Researcher: The target is a HicB-like antitoxin domain-containing protein from Enterobacterales: MLYPAFIEIDEDGSASGWFPDIDGCIFAGDSIEEAHADAISAINAHFELLSEKGFDIPSPKSQQTHLMNSINDYKNGVWFLVDIDIDKYDGRAERINITLPHRLLSRIDTIVKTNPEYGSRSGFIATATRKELQKNI

The starting binder is a nanobody: EVQLVESGGGLVKPGGSLRLSCAASGFTELTPYEAWFRQAPGKEREFVSKIFLSGKTRYADSVKGRFTISRDNAKNSLYLQMNSLRAEDTAVYYCARRVFVHGRFIYIWGQGTLVTVSS

Computed backbone of the complex, before any changes:
């Protein structure tokens, strides 16, 4: 999953930055290259902490979406994208029993059959639940 | 409310040493680095040293090898050890903290402490 990060460059060539989609995830370095490496370390450490505490992993928005929402926050710097495998930060699965309308379950099973990335009925439900929770932030 | 208070400035002879301290209080903001700046009479404020959250340090060329920045997280304090002082080091020294607030980085500044190196 690709997360945009914004880096401010100081006059002395050092750099500091943050991930707009990830509250409290900042990074820095004595060069852009070191700040980029620290960004990768920072986002992985942040997601590990969220997973340990049972919090959701935030979904990224596009760079253009962030610019449209707050253009003045992104001056005098550069953007880059960090690719993160968020699946390794999924929390422990808990087994639950639920009841859904048969027609809804049949549609889910059809989608899962034709889209292997969901893995299972439970995988689809987890993905859909995560998406719906993001709307209420 | 956030506050930075510098101390340890004074009058010193060339070749002498001073240790500046900066006590921080009230900070809850994320801080990528803490820094020292200085301003000589009639000049712009200039960078002296910074220490990143990682502990990595950076120095202006004019002070490299003579000044050492350090941090004590337990005391929430920043230090600048100044050795082999020169007349050109005479300035008001400012403690600064770079903080992330409302989607951007800003500096929070102390009031400054005067260092005078007199030959």
């Amino acid at each position: 999953m690709l997360y945009p990060a914004f880096i401010e460059i100081d006059e002395d060539g050092s750099a500091s930055g943050w991930f707009p989609d990830i509250d409290g995830c900042i990074f820095a370095g004595d060069s852009i290259e070191e700040a980029h490496a620290d960004a990768i370390s920072a986002i992985n450490a942040h997601f590990e902490l969220l997973s340990e505490k049972g919090f959701d992993i935030p979904s990224p928005k596009s760079q253009q979406t962030h610019l449209m929402n707050s253009i003045n926050d992104y001056k005098n710097g550069v953007w880059f994208l960090v690719d993160i495998d968020i699946d390794k930060y999924d929390g422990r699965a808990e087994r639950i029993n639920i009841t859904l309308p048969h027609r809804l379950l049949s549609r889910i099973d059809t989608i899962v059959k034709t889209n292997p990335e969901y893995g299972s009925r439970s995988g689809f439900i987890a993905t859909a639940t995560r998406k719906e929770l993001q709307k209420n932030i | 409310e956030v506050q930075l208070v510098e101390s340890g400035g004074g009058l010193v002879k060339p070749g002498g040493s001073l240790r500046l301290s900066c006590a921080a209080s009230g900070f809850t903001e994320l801080t990528p680095y803490e820094a020292w700046f200085r301003q000589a009479p009639g000049k712009e404020r200039e960078f002296v040293s910074k220490i990143f959250l990682s502990g990595k340090t950076r120095y202006a060329d004019s002070v490299k090898g003579r000044f050492t920045i350090s941090r004590d997280n337990a005391k929430n304090s920043l230090y600048l050890q100044m050795n082999s002082l020169r007349a050109e080091d005479t300035a008001v020294y400012y403690c600064a903290r770079r903080v992330f607030v409302h989607g951007r980085f800003i500096y929070i500044w102390g009031q400054g402490t005067l260092v005078t190196v007199s030959s």

Where do they meet?

Modeller: Mostly on the target's strands, where Ser16, Gly17, Trp18 and Ile26 offer a packing surface beside the acidic Glu8, Asp10, Asp12 and Asp30. All structures and outcomes here are computed predictions, with nothing measured. Numbering runs sequentially along each chain, without an antibody scheme.

Researcher: The first round is Phe52His, in CDR2. The binder's phenylalanine rests against target Ser14, Ala28, Gly29 and Asp30. What happens?

Modeller: Predicted binding is far weaker, and no reliable pose emerges. Histidine is smaller and more polar, so it probably covers this patch of short side chains and backbone poorly.

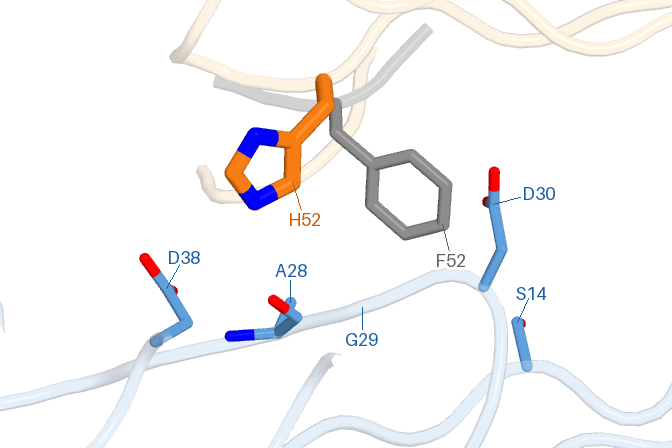
Phe52His near target Ser14, Ala28, Gly29 and Asp30, with the old side chain gray, the new one orange and target residues blue. In every panel, a dashed line is a polar contact in that particular model; only those that persist from model to model count as bonds in the text.

Researcher: What about Pro32His + Gly103Tyr? In CDR1, Pro32 touches target Ser16 and Ile26, while Gly103 in CDR3 grazes Trp18 and Asp73.

Modeller: The pair is expected to hurt, and the binder's placement becomes uncertain. Losing proline's rigidity or glycine's flexibility could reshape a loop, but the two effects cannot be separated.

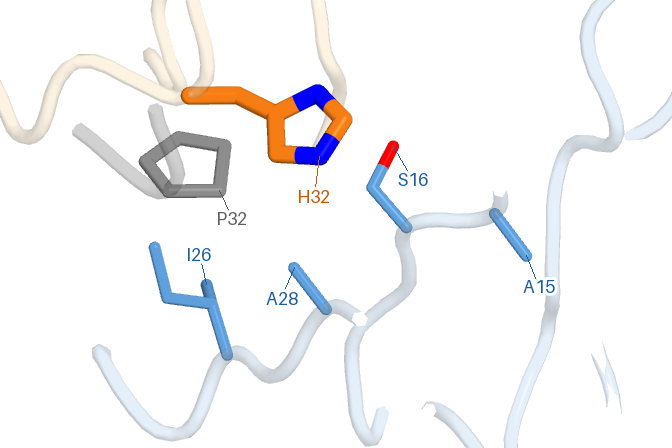
Pro32His beside target Ala15, Ser16, Ile26 and Ala28.

Researcher: Phe52Ala + Arg58Lys changes that CDR2 ring along with an arginine, which makes a salt bridge to target Asp12 and hydrogen bonds to the backbone of Asp12 and Asp30.

Modeller: That gives a large predicted loss, without a dependable pose. Alanine removes the ring, and lysine keeps the charge but offers fewer hydrogen bonds. Either could matter.

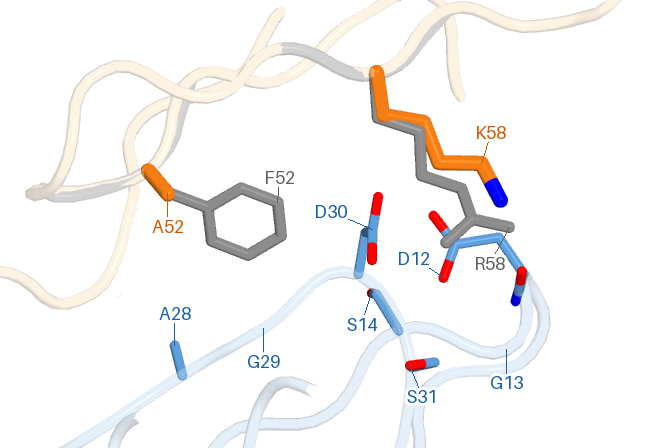
Phe52Ala + Arg58Lys laid onto the earlier pose, near target Asp12, Ser14, Ala28 and Asp30.

Researcher: And Lys56Arg + Arg58Tyr? Binder Lys56 forms salt bridges with target Asp30 and Glu34, next to Arg58's hold on Asp12.

Modeller: The predicted effect is strongly negative, and the new contacts are unclear. Position 56 stays positive, so I suspect the rigid tyrosine, though this round doesn't isolate it.

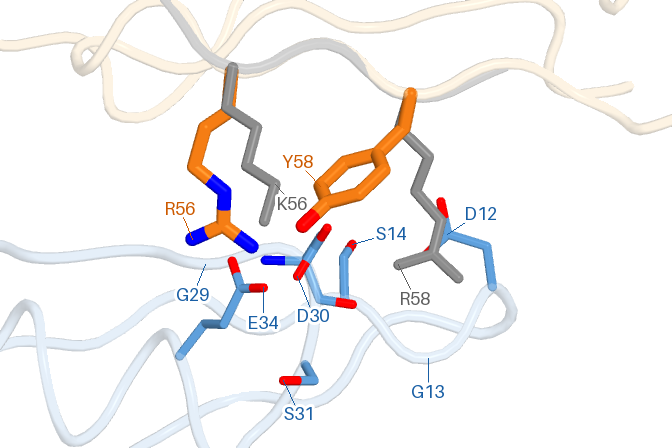
Lys56Arg + Arg58Tyr overlaid on the earlier pose, with target Asp12, Asp30 and Glu34.

Researcher: In CDR3, Phe105 lies across target Glu8, Ser16, Gly17, Trp18 and Ile26. What does Phe105Tyr do?

Modeller: It is predicted to weaken binding. Tyrosine gains a hydrogen bond to the Gly17 backbone but stops packing against Glu8 and Ile26, and binder Pro32 loses target Ser16. Accommodating the hydroxyl may shift the ring, costing more than the bond returns.

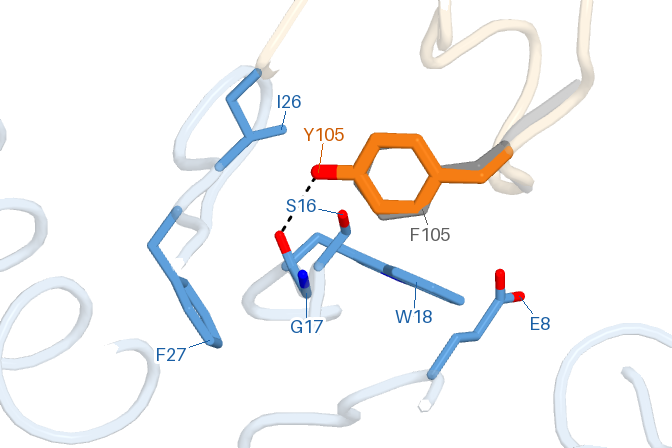
Phe105Tyr among target Glu8, Ser16, Gly17, Trp18 and Ile26.

Researcher: Next is Leu30Thr + Phe100Pro. Leu30 in CDR1 contacts target Gly24 and Ile26, and Phe100 in CDR3 covers Trp18 and Ile26.

Modeller: Predicted binding is weaker, with no trustworthy placement. Both changes plausibly reduce hydrophobic cover around Ile26, and proline may also bend the loop.

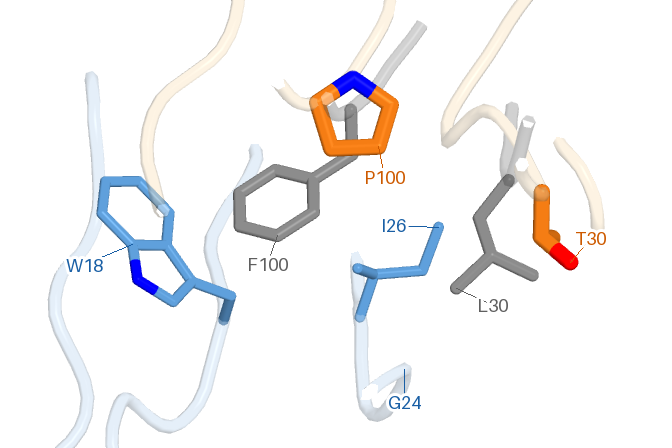
Leu30Thr + Phe100Pro near target Trp18, Gly24 and Ile26.

Researcher: How does Arg98Lys fare? This CDR3 arginine has a salt bridge to target Glu8.

Modeller: It brings a predicted gain and is carried forward in the best design so far. Lysine keeps that bridge, adds one to target Asp10 and hydrogen-bonds to Ser16. Its compact charged tip seems to fit among them better than arginine's broad one.

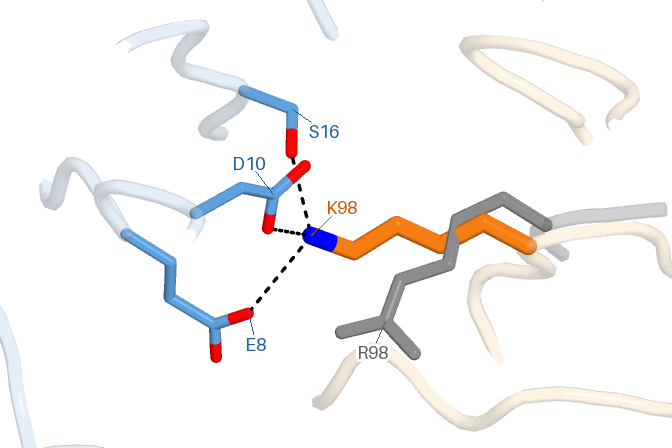
Arg98Lys with target Glu8, Asp10 and Ser16.

Researcher: On that design, take Leu30Val + Gly103Phe. The leucine sits against target Gly24 and Ile26, and the glycine only brushes Trp18 and Asp73.

Modeller: The predicted loss is large. Phenylalanine does pack against Trp18 and Asp73, but valine hardly reaches Ile26. Elsewhere, binder Pro32, Phe52 and Lys98 lose their links to target Ser16, Ser14 and Glu8, respectively. Together the changes may tilt the binder, so that a new local contact comes at the expense of others.

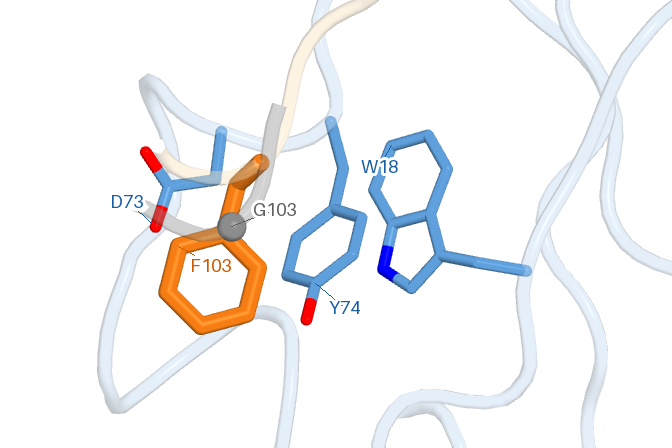
Gly103Phe beside target Trp18, Asp73 and Tyr74.

Researcher: What of Arg58Leu + Lys98Asn? Arg58 now has salt bridges to target Asp12 and Asp30, while Lys98 engages Glu8, Asp10 and Ser16.

Modeller: They are expected to hurt badly. Leucine retains only packing on Asp30, and asparagine makes no lasting contact. Binder Phe105 also loses target Glu8 and Ile26, and Pro32 loses Ser16. Removing the charge at 98 may loosen the neighbouring packing, although leucine could contribute.

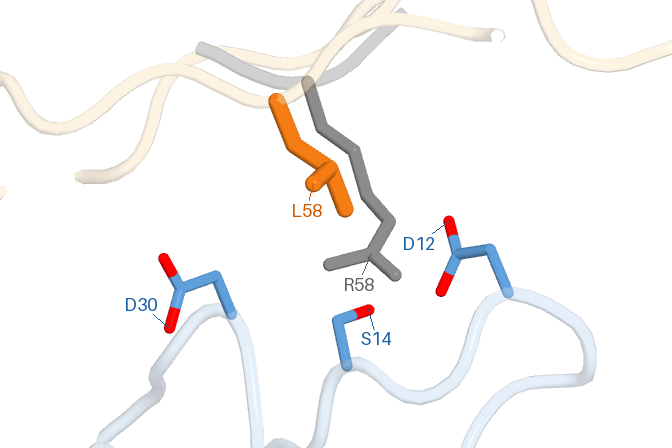
Arg58Leu near target Asp12, Ser14 and Asp30.

Researcher: And Lys56Ser + Arg58Ile? In the best design so far, Lys56 pairs with target Glu34, and Arg58 with Asp12 and Asp30.

Modeller: Predicted binding is stronger, so both changes join Arg98Lys. Isoleucine packs against Asp12 and Asp30, serine just skims Asp30, and binder Lys98 loses its bridge to Asp10. The contacts don't readily explain the gain. Perhaps those CDR2 salt bridges scarcely repay the cost of ordering long side chains and shedding water.

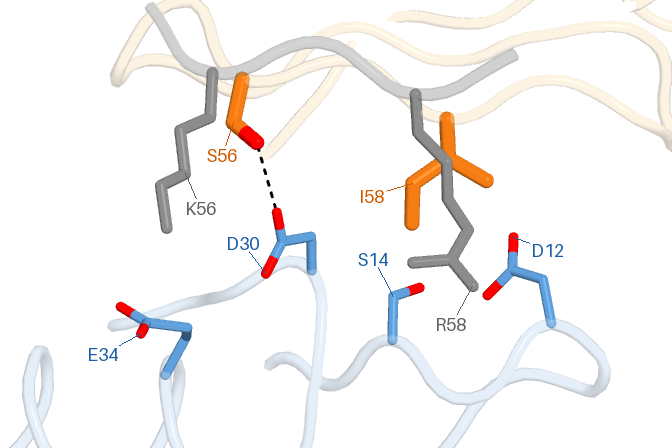
Lys56Ser + Arg58Ile with target Asp12, Ser14, Asp30 and Glu34.

Researcher: Phe105Lys replaces the ring spanning target Glu8, Ser16, Gly17, Trp18 and Ile26. What is the result?

Modeller: A large predicted loss, with no convincing pose. Although Glu8 offers an opposite charge, a flexible lysine probably cannot replace a flat hydrophobic face on these strands.

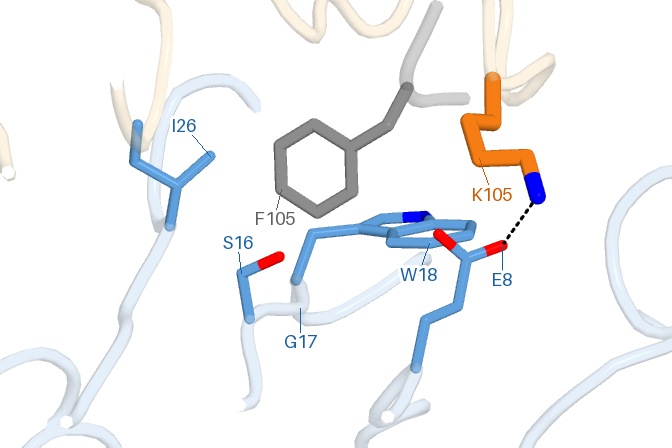
Phe105Lys among target Glu8, Ser16, Gly17, Trp18 and Ile26.

Researcher: Consider Ser54Asn + Lys98Arg. Ser54 in CDR2 has no stable target contact, and Lys98 bonds to target Glu8 and Ser16.

Modeller: The predicted effect is negative. Asparagine stays unengaged, while arginine keeps Glu8 but lacks the Ser16 hydrogen bond. Binder Pro32 and Arg104 also lose packing on target Ser16 and Asp73, respectively. The earlier single change at 98 makes arginine the likelier cause.

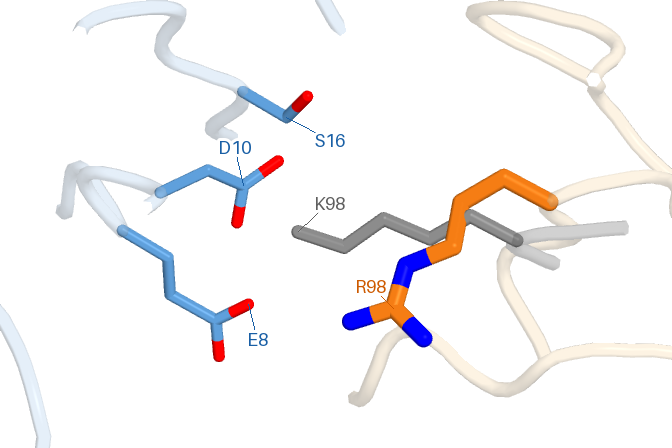
Lys98Arg with target Glu8, Asp10 and Ser16.

Researcher: Lys98Tyr + Phe105Leu alters both the lysine bonded to target Glu8 and Ser16 and the ring against Trp18 and Ile26.

Modeller: That is predicted to weaken binding greatly, leaving the pose unresolved. Tyrosine cannot form the salt bridge, and leucine offers less flat surface, so both may contribute.

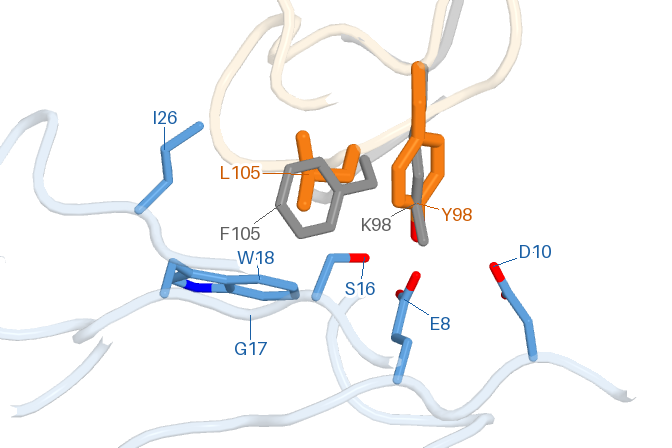
Lys98Tyr + Phe105Leu laid onto the earlier pose, near target Glu8, Ser16, Trp18 and Ile26.

Researcher: What about Tyr107His? This CDR3 tyrosine makes only glancing contact with target Asp10.

Modeller: Predicted binding is about the same, and the tyrosine stays. Histidine finds no steady partner, while binder Lys98 packs against target Ser16 instead of hydrogen-bonding to it. Position 107 appears peripheral, and that hydrogen bond alone may not explain lysine's advantage.

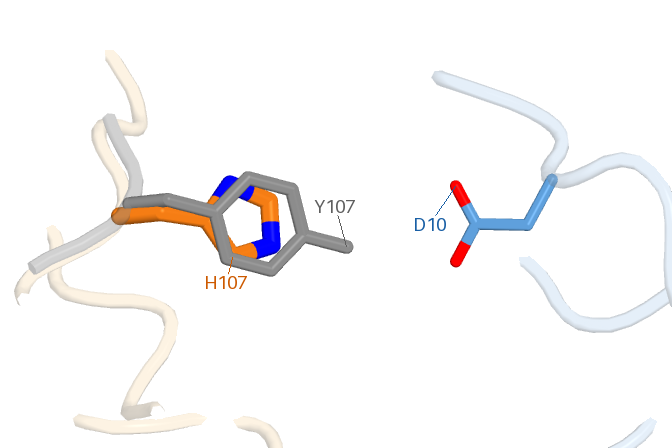
Tyr107His near target Asp10.

Researcher: And Ile58Tyr, where the isoleucine rests on target Asp12 and Asp30?

Modeller: Predicted binding is much weaker, and the binder cannot be placed with confidence. The ring is probably too bulky or rigid beside these target loops, which also fits the predicted loss with Lys56Arg + Arg58Tyr.

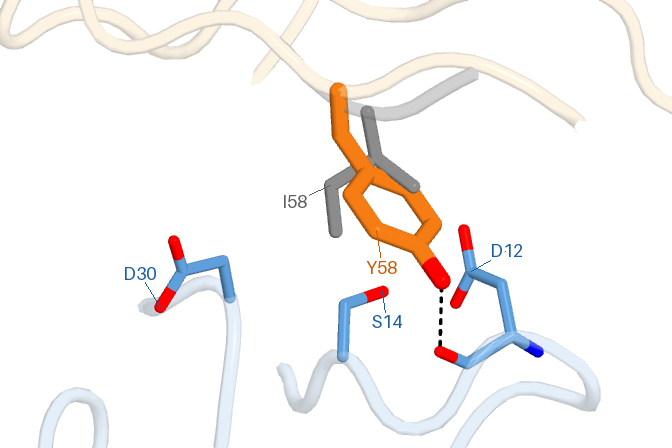
Ile58Tyr beside target Asp12, Ser14 and Asp30.

Researcher: Which design comes out best overall?

Modeller: The one carrying Lys56Ser + Arg58Ile + Arg98Lys. Its predicted binding is far stronger than the starting design's, with moderate confidence in the modelled interface. Its sequence is: EVQLVESGGGLVKPGGSLRLSCAASGFTELTPYEAWFRQAPGKEREFVSKIFLSGSTIYADSVKGRFTISRDNAKNSLYLQMNSLRAEDTAVYYCARKVFVHGRFIYIWGQGTLVTVSS

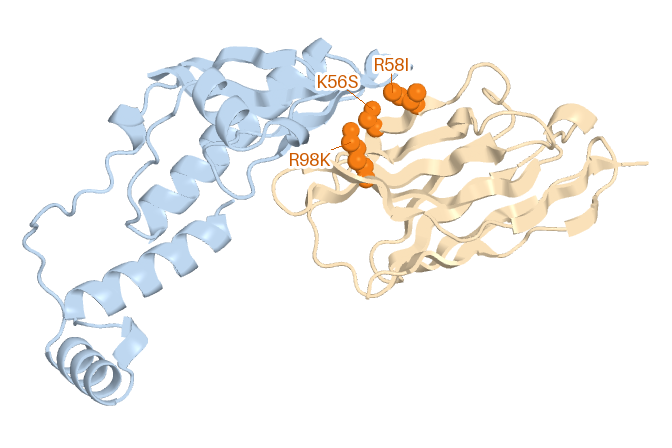
The whole complex, with the target pale blue, the binder pale orange and the side chains of Lys56Ser + Arg58Ile + Arg98Lys as orange spheres.

Researcher: So what does this target want from a binder?

Modeller: The predictions favor hydrophobic cover on its strands, especially phenylalanine at binder position 52, over target Ala28 and Gly29, and at 105, against Trp18 and Ile26. Binder Leu30, Pro32 and Phe100 complete the packing around Ile26, though the evidence for them comes from paired changes.

They also favor well-placed charge over sheer positive charge. Lysine at 98 suits target Glu8 and Ser16, while serine at 56 with isoleucine at 58 outranks two basic residues. Binder Tyr33 bonds to target Asp10, Lys50 to Asp10, Asp12 and Ser14, and Arg104 to Asp73, but no round varies them.

The predictions argue against histidine at 52, tyrosine at 58, and tyrosine or lysine at 105. With less certainty, because the changes come in pairs, they also discourage an uncharged residue at 98 and an aromatic ring in place of Gly103.